# Mutating a minibinder against a bacterial cupin

The target is a bacterial cupin.

Target sequence: MEVKVMHIKKPTVVKAAGNKPKIIEEFIGRINTGTDQISIAHMTSPAGWEEPPQTPDFVEYTYVIRGIVHVKISHETITVGPNEIFVSRKGQTVQYSTPEEGGAEYIAVCTPAFSQELAGREE

Starting minibinder: QSESSRERLQERLRRFYEALQRAYEAMLKGEDDASVIAAGITAEELRELIRLIAEALEENGFEIFAR

Predicted complex (target, then binder):
């Protein structure tokens, strides 16, 4: 496999939903690159962070680098730890949180690319 | 910025891409890979996701180190 070298200067920091400041660094997507078929963002969430439930019109892949991400689905909570991948499907209501000490660092991929309109977050 | 922050983020993307490849290979062998918690994703869908990520990264100047 051949790899070609070229750098994007830096990702775009995007405003995050939730009860505490979460850092979202979008590498690829609607904001940083104008891409609408896929978005890729790096996330750093503090301990105790949570966002409202969402029912998105995209598939979202969450890969945890450090810490634990909690995903509430229906009547249960799934934990996603380091080197694990969680996949949420279109129309599935999920609520993400990082309640554990140390928070979490993770990558989110959305197909199609993330947007507030597609996320379907509840108020 | 900085150069080291960019290098750290690229390293994170590389680890992610490799984790997806390991998950795909495990699915092909019929193994349950504890690193994949999926709601009905198929091996074909995971392969397509890997391809889309690689293409998007290359088009946008991110290096994926492959050996």
């Amino acid at each position: 496999m051949e790899v070609k070298v070229m750098h994007i200067k830096k990702p775009t920091v995007v405003k995050a939903a939730g009860n505490k400041p979460k850092i979202i660094e979008e590498f690829i997507g609607r904001i940083n690159t104008g891409t609408d078929q896929i978005s890729i963002a790096h996330m750093t969430s503090p301990a105790g962070w949570e966002e409202p439930p969402q029912t998105p019109d995209f598939v979202e892949y969450t890969y945890v680098i450090r810490g634990i991400v909690h995903v509430k689905i229906s009547h249960e909570t799934i934990t996603v730890g380091p080197n694990e991948i969680f996949v949420s499907r279109k129309g599935q209501t999920v609520q993400y949180s990082t309640p554990e000490e140390g928070g979490a660092e993770y990558i989110a991929v959305c197909t199609p690319a993330f947007s507030q309109e597609l996320a379907g977050r509840e108020e | 910025q900085s150069e080291s922050s960019r290098e750290r983020l690229q390293e994170r993307l590389r680890r992610f891409y490799e984790a997806l490849q390991r998950a795909y290979e495990a699915m092909l062998k019929g193994e349950d890979d504890a690193s994949v918690i999926a709601a009905g994703i198929t091996a074909e869908e995971l392969r397509e996701l890997i391809r889309l990520i690689a293409e998007a990264l290359e088009e946008n100047g991110f290096e994926i180190f492959a050996r």

All structures and binding outcomes here are computed predictions, not laboratory measurements.

## L9F+F16L+L20M+A39G

What comes of changing the binder's first helix and central loop together? Predicted binding is about the same. Binder Phe9 reaches target Ile40 and Ile107 but leaves Pro11, while the smaller Leu16 gives up Ile107 and Val109. Binder Met20 only grazes target Ile85. These shifts may cancel out, and the starting design stays.

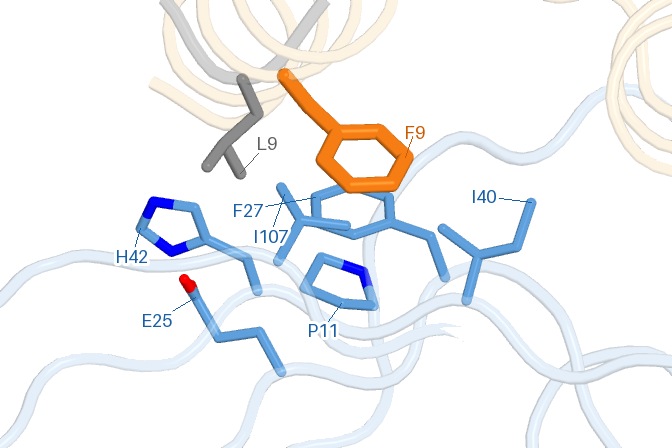
L9F near target Phe27, Ile40, His42 and Ile107, with the old side chain gray, the new one orange and target residues blue. The close-ups each come from a single predicted structure, whose polar contacts are dashed; the description keeps to bonds found in a majority of the models.

## A19L+I37Y

Do larger side chains in the first helix and central loop matter? This variant is predicted to be about as stable as the start and is set aside. Binder Leu19 extends from target Tyr63 to Asn83 and Ile85, and Tyr37 adds packing on target Ile78. Lost contacts with target Phe27 and Ile40 may offset this.

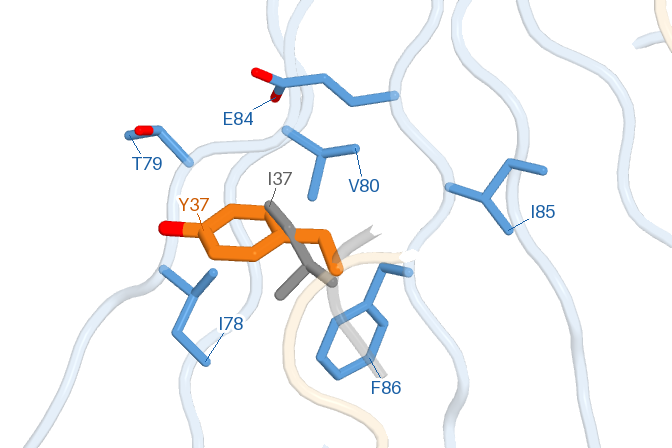
I37Y beside target Ile78, Glu84, Ile85 and Phe86.

## I64L+A66V

Does the binder's tail have a say? The prediction hardly moves, so neither mutation is kept. These positions make no lasting contact with the target before or after.

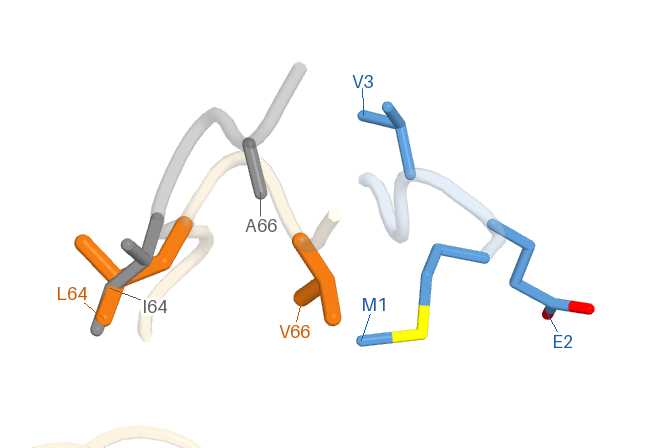
I64L and A66V with target Met1, Glu2 and Val3.

## R15P+A66R

What about proline in the first helix and arginine in the tail? There is no clear predicted gain or loss, and the start remains the best design so far. Proline often disrupts helices, yet binder Pro15 brushes target Tyr63 much as arginine does. Binder Arg66 finds no stable partner.

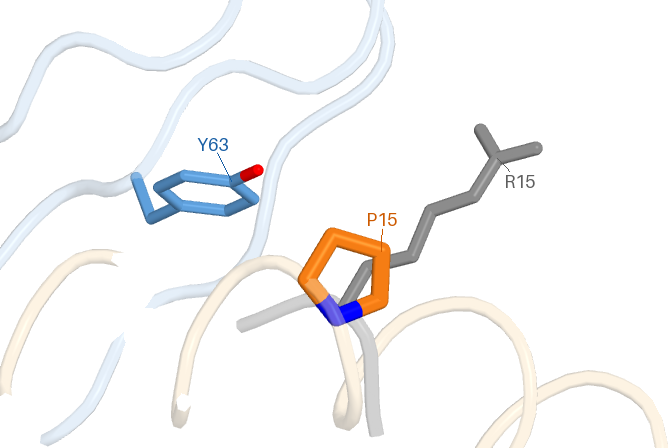
R15P next to target Tyr63.

## A39R+I53L

How do a loop arginine and a second-helix leucine fare? Predicted stability is essentially unchanged, and both are dropped. Binder Arg39 makes a backbone hydrogen bond with target Ile85, whereas alanine sits loosely by Val87 and Arg89. Binder Leu53 rests on target Ile40, just like the similarly sized isoleucine.

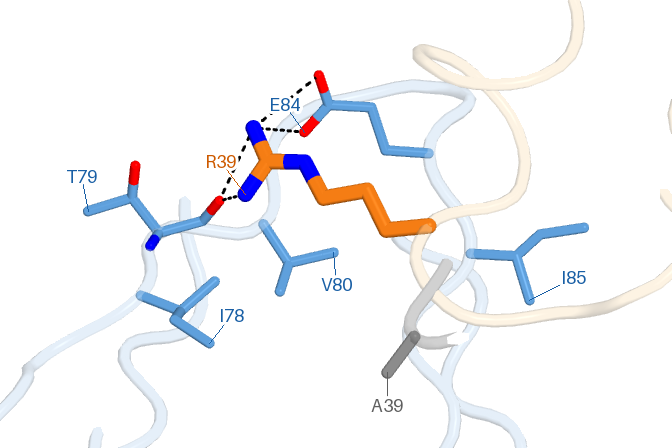
A39R near target Ile78, Glu84 and Ile85, with the old binder superimposed on the new pose.

## A19S+L20F+A34E+A39E

What if the first helix changes while the loop takes on negative charge? The result is a predicted loss, and the variant is discarded. Binder Ser19 hydrogen-bonds to target Tyr63, and Phe20 packs on that ring as well as Ile85. However, neither new glutamate holds a contact, and binder Leu9 and Arg12 lose packing on target His42, Ile65 and Glu105. The additions may not cover those losses.

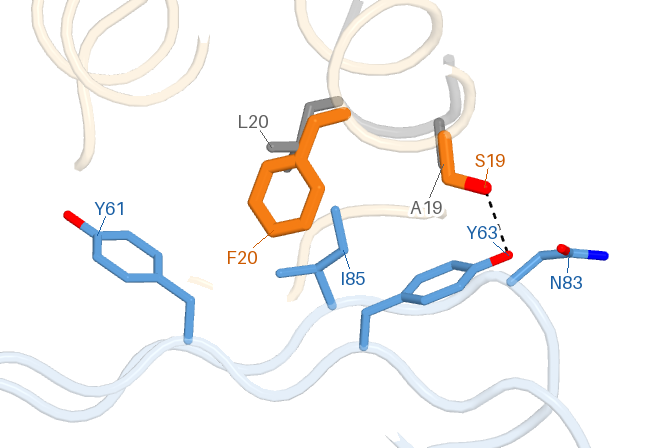
L20F and A19S among target Tyr61, Tyr63, Asn83 and Ile85.

## I37Y+L49V

How does the loop tyrosine do beside a smaller residue in the second helix? The pair is predicted to stabilize the complex and becomes the best design so far. Where isoleucine offers only a backbone hydrogen bond to target Ile85, binder Tyr37 also packs on Ile78, Glu84 and Phe86, hydrogen-bonds to Glu84 and pairs with the Val87 backbone. Binder Val49 retains the contact with target Tyr61.

An aromatic ring with a hydroxyl plausibly suits this partly greasy, partly polar patch. But I37Y brings no predicted gain alongside A19L, so the credit belongs to the present pair.

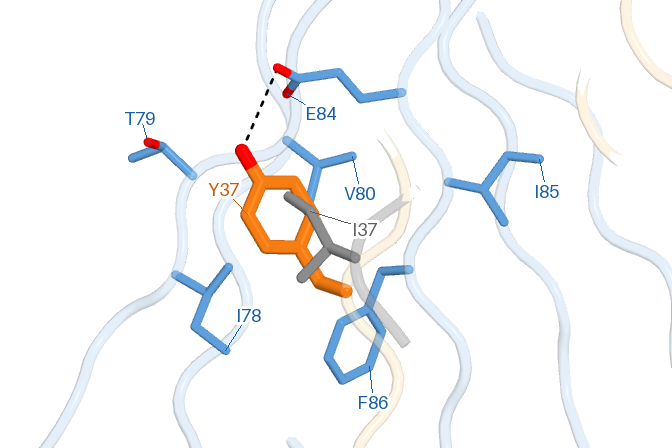
I37Y against target Ile78, Glu84, Ile85 and Phe86.

## S35I+E59W

Is there room for more hydrophobic bulk in the loop and second helix? These mutations are predicted to destabilize the complex and are not kept. Binder Trp59 reaches target Met6, where glutamate has no steady partner. Binder Ile35 preserves the backbone bond to target Ile85, but both it and Tyr37 lose their packing on target Glu84. That acidic neighbor may favor a polar residue at 35.

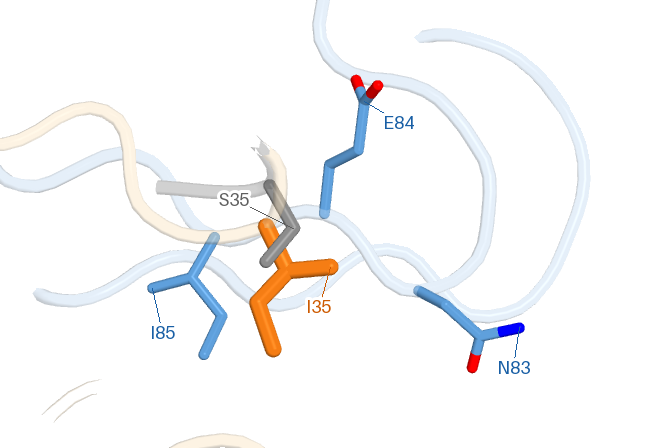
S35I alongside target Asn83, Glu84 and Ile85.

## F16D+E59K

What happens with aspartate in the first helix and lysine in the second? The predicted loss is large, with no reliable bound arrangement, so the variant is rejected. In the best design so far, binder Phe16 lies on target Tyr63, Ile85, Ile107 and Val109, while Glu59 has no lasting contact. Burying a charge in that hydrophobic patch is the likelier cause, though the two mutations are not tested apart.

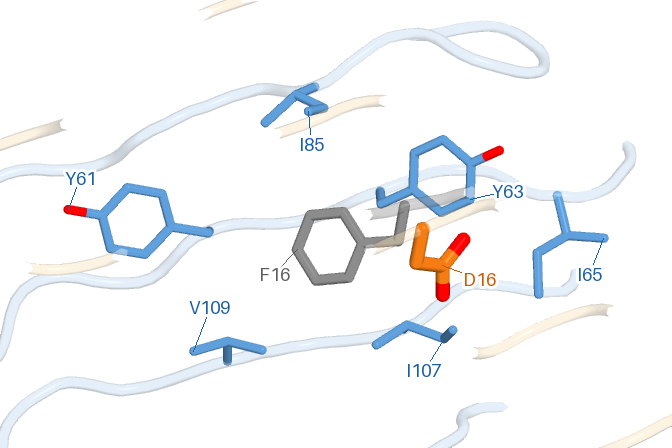
F16D, overlaid on the earlier design's pose, among target Tyr63, Ile85, Ile107 and Val109.

## A39E+E58R

What do an acid in the loop and a base in the second helix bring? They give a predicted gain, and both carry forward. Binder Glu39 forms a hydrogen bond involving backbone with target Arg89, which alanine only skims. Position 58 stays clear of the target. Opposite charges may help draw the loop toward Arg89, but A39E makes no such contact in its earlier combination, so context seems to matter.

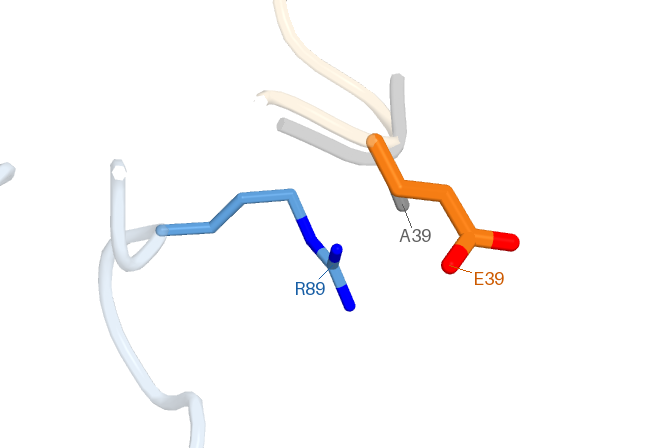
A39E near target Arg89.

## L20K+V36E

Can the first helix and loop trade hydrophobic residues for charged ones? This variant is predicted to destabilize the complex severely, leaving no trustworthy pose, and is dropped. Binder Leu20 and Val36 both normally rest on target Ile85. Charged groups prefer water and probably make poor cover for that nonpolar side chain.

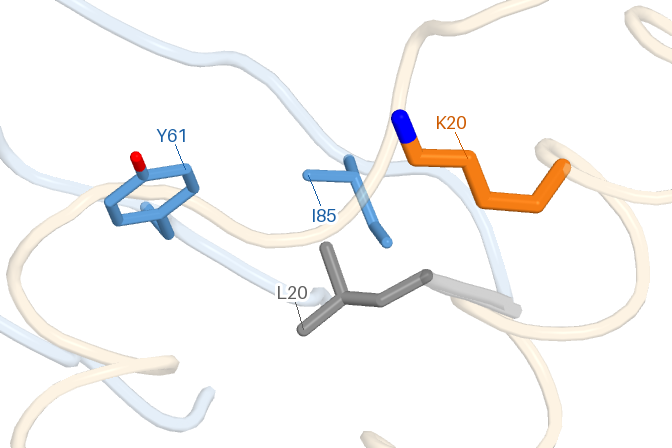
L20K by target Tyr61 and Ile85, with the variant placed on the earlier design's pose.

## L13M+S35L+G40E+L52Y

What follows from changing both helices and the loop at once? A large predicted loss rules this variant out. Binder Met13 adds target Ile40 to its Ile107 contact, while Glu40 and Tyr52 remain marginal. Binder Leu35 packs on target Ile85, but Ile85's backbone bonds to positions 35 and 37 give way to one with binder Val36. A shifted strand pairing may be the cost, though no single mutation can be blamed.

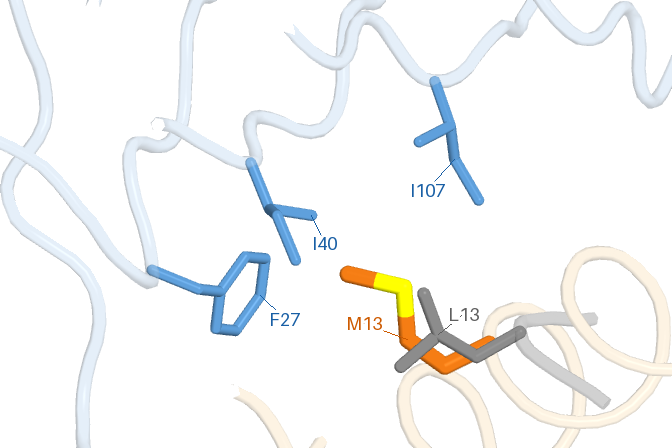
L13M with target Phe27, Ile40 and Ile107.

## Y37P+F62W

How do proline in the central loop and tryptophan near the tail behave? The complex is predicted to be much less stable, so neither stays. Binder Pro37 loses tyrosine's packing on target Ile73, Ile78 and Phe86, along with its backbone bonds to Ile85 and Val87. Proline has no amide hydrogen to donate, which probably undermines the pairing. Binder Trp62 touches target Ile8 and Phe27, as phenylalanine does.

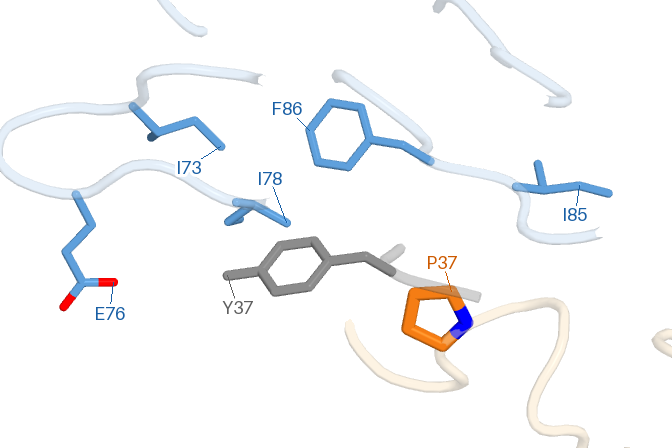
Y37P near target Ile73, Ile78, Ile85 and Phe86.

## R12A+A19L+S35N+E59A

What if two charged helix residues become alanine while positions 19 and 35 grow? Together they yield a predicted gain and a new best design so far. Binder Ala12 still touches target Ile65, and binder Arg8 takes over the salt bridge to target Glu105. Binder Leu19 packs on target Tyr63, Asn83 and Ile85, where alanine hardly reaches. Binder Asn35 keeps the Ile85 backbone bond, adds a hydrogen bond to the Asn83 backbone and packs on Glu84. Position 59 stays out of contact.

Fuller coverage around target Ile85 may explain the result, although A19L's earlier pairing leaves the prediction unchanged.

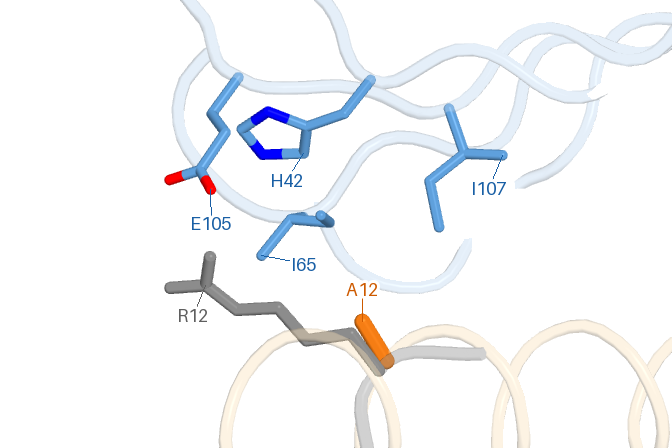
R12A with target His42, Ile65, Glu105 and Ile107.

## Y37I+F62W

What about restoring the loop isoleucine while enlarging the aromatic at 62? The outcome is a predicted loss, and the previous design stands. Binder Ile37 and Trp62 keep the same target partners as the residues they replace, so their contacts do not explain it. Elsewhere, packing on target Ile28, Glu84 and Arg89 slips. Both variants containing F62W fare poorly, but both also remove Tyr37.

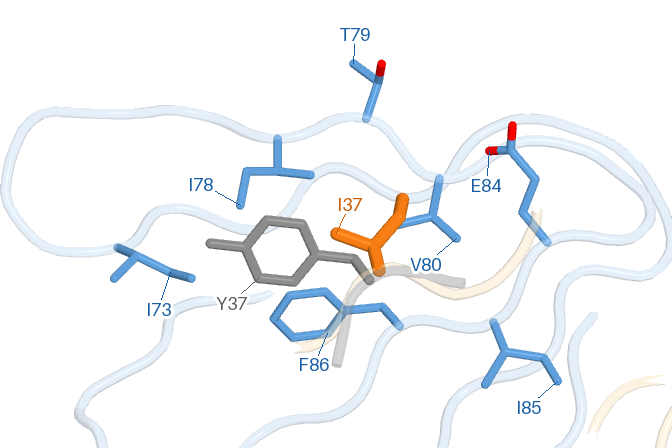
Y37I beside target Ile78, Ile85 and Phe86.

## F16M+V49A

Can each helix manage with a slimmer hydrophobic residue? Predicted binding holds roughly level, and the variant is not adopted. Binder Met16 keeps target Tyr63, Ile107 and Val109 but lets go of Tyr61 and Ile85. Binder Ala49 still meets target Tyr61, and Leu20 now joins it, perhaps compensating.

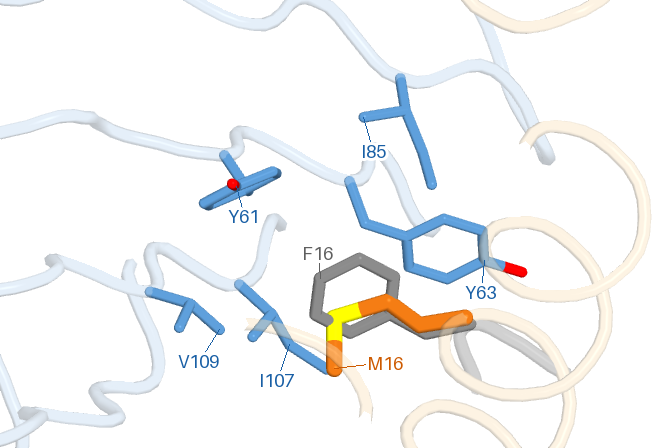
F16M among target Tyr61, Tyr63, Ile85, Ile107 and Val109.

## The final design and what the target favors

The best design overall carries R12A+A19L+S35N+I37Y+A39E+L49V+E58R+E59A. It shows a large predicted gain over the start, with a confidently modelled interface.

Final sequence: QSESSRERLQEALRRFYELLQRAYEAMLKGEDDANVYAEGITAEELREVIRLIAEALRANGFEIFAR

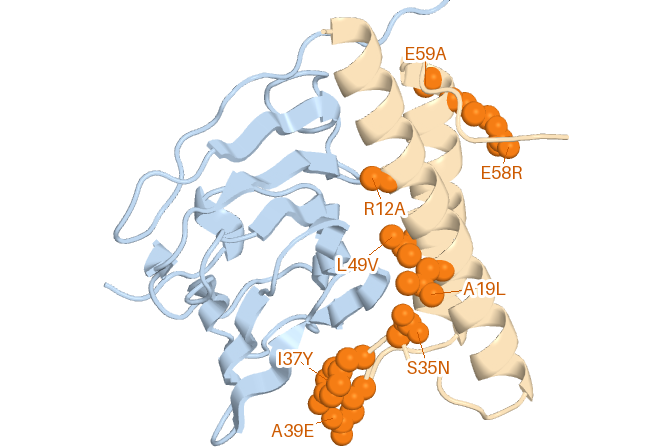
The final complex, with the target pale blue, the binder pale orange and side chains that differ from the start as orange spheres.

The predictions favor hydrophobic cover for the target's strands. Binder Phe16 sits on target Tyr61, Tyr63, Ile85, Ile107 and Val109, and leucine or methionine is tolerated there in the combinations tried. Binder Leu19, Leu20 and Val36 surround target Ile85. Binder Leu9 and Phe62 cover target Phe27, while position 49 reaches Tyr61 with leucine, valine or alanine.

They also favor a loop that pairs with the backbone of target Ile85 and Val87. The best version has polar Asn35 by target Asn83 and Glu84, aromatic Tyr37 on Ile78 and Phe86, and Glu39 by Arg89.

Because these mutations come in groups, the cautions are inferences: avoid charges at binder positions 16, 20 and 36, proline at 37, and bulky hydrophobic residues at 35.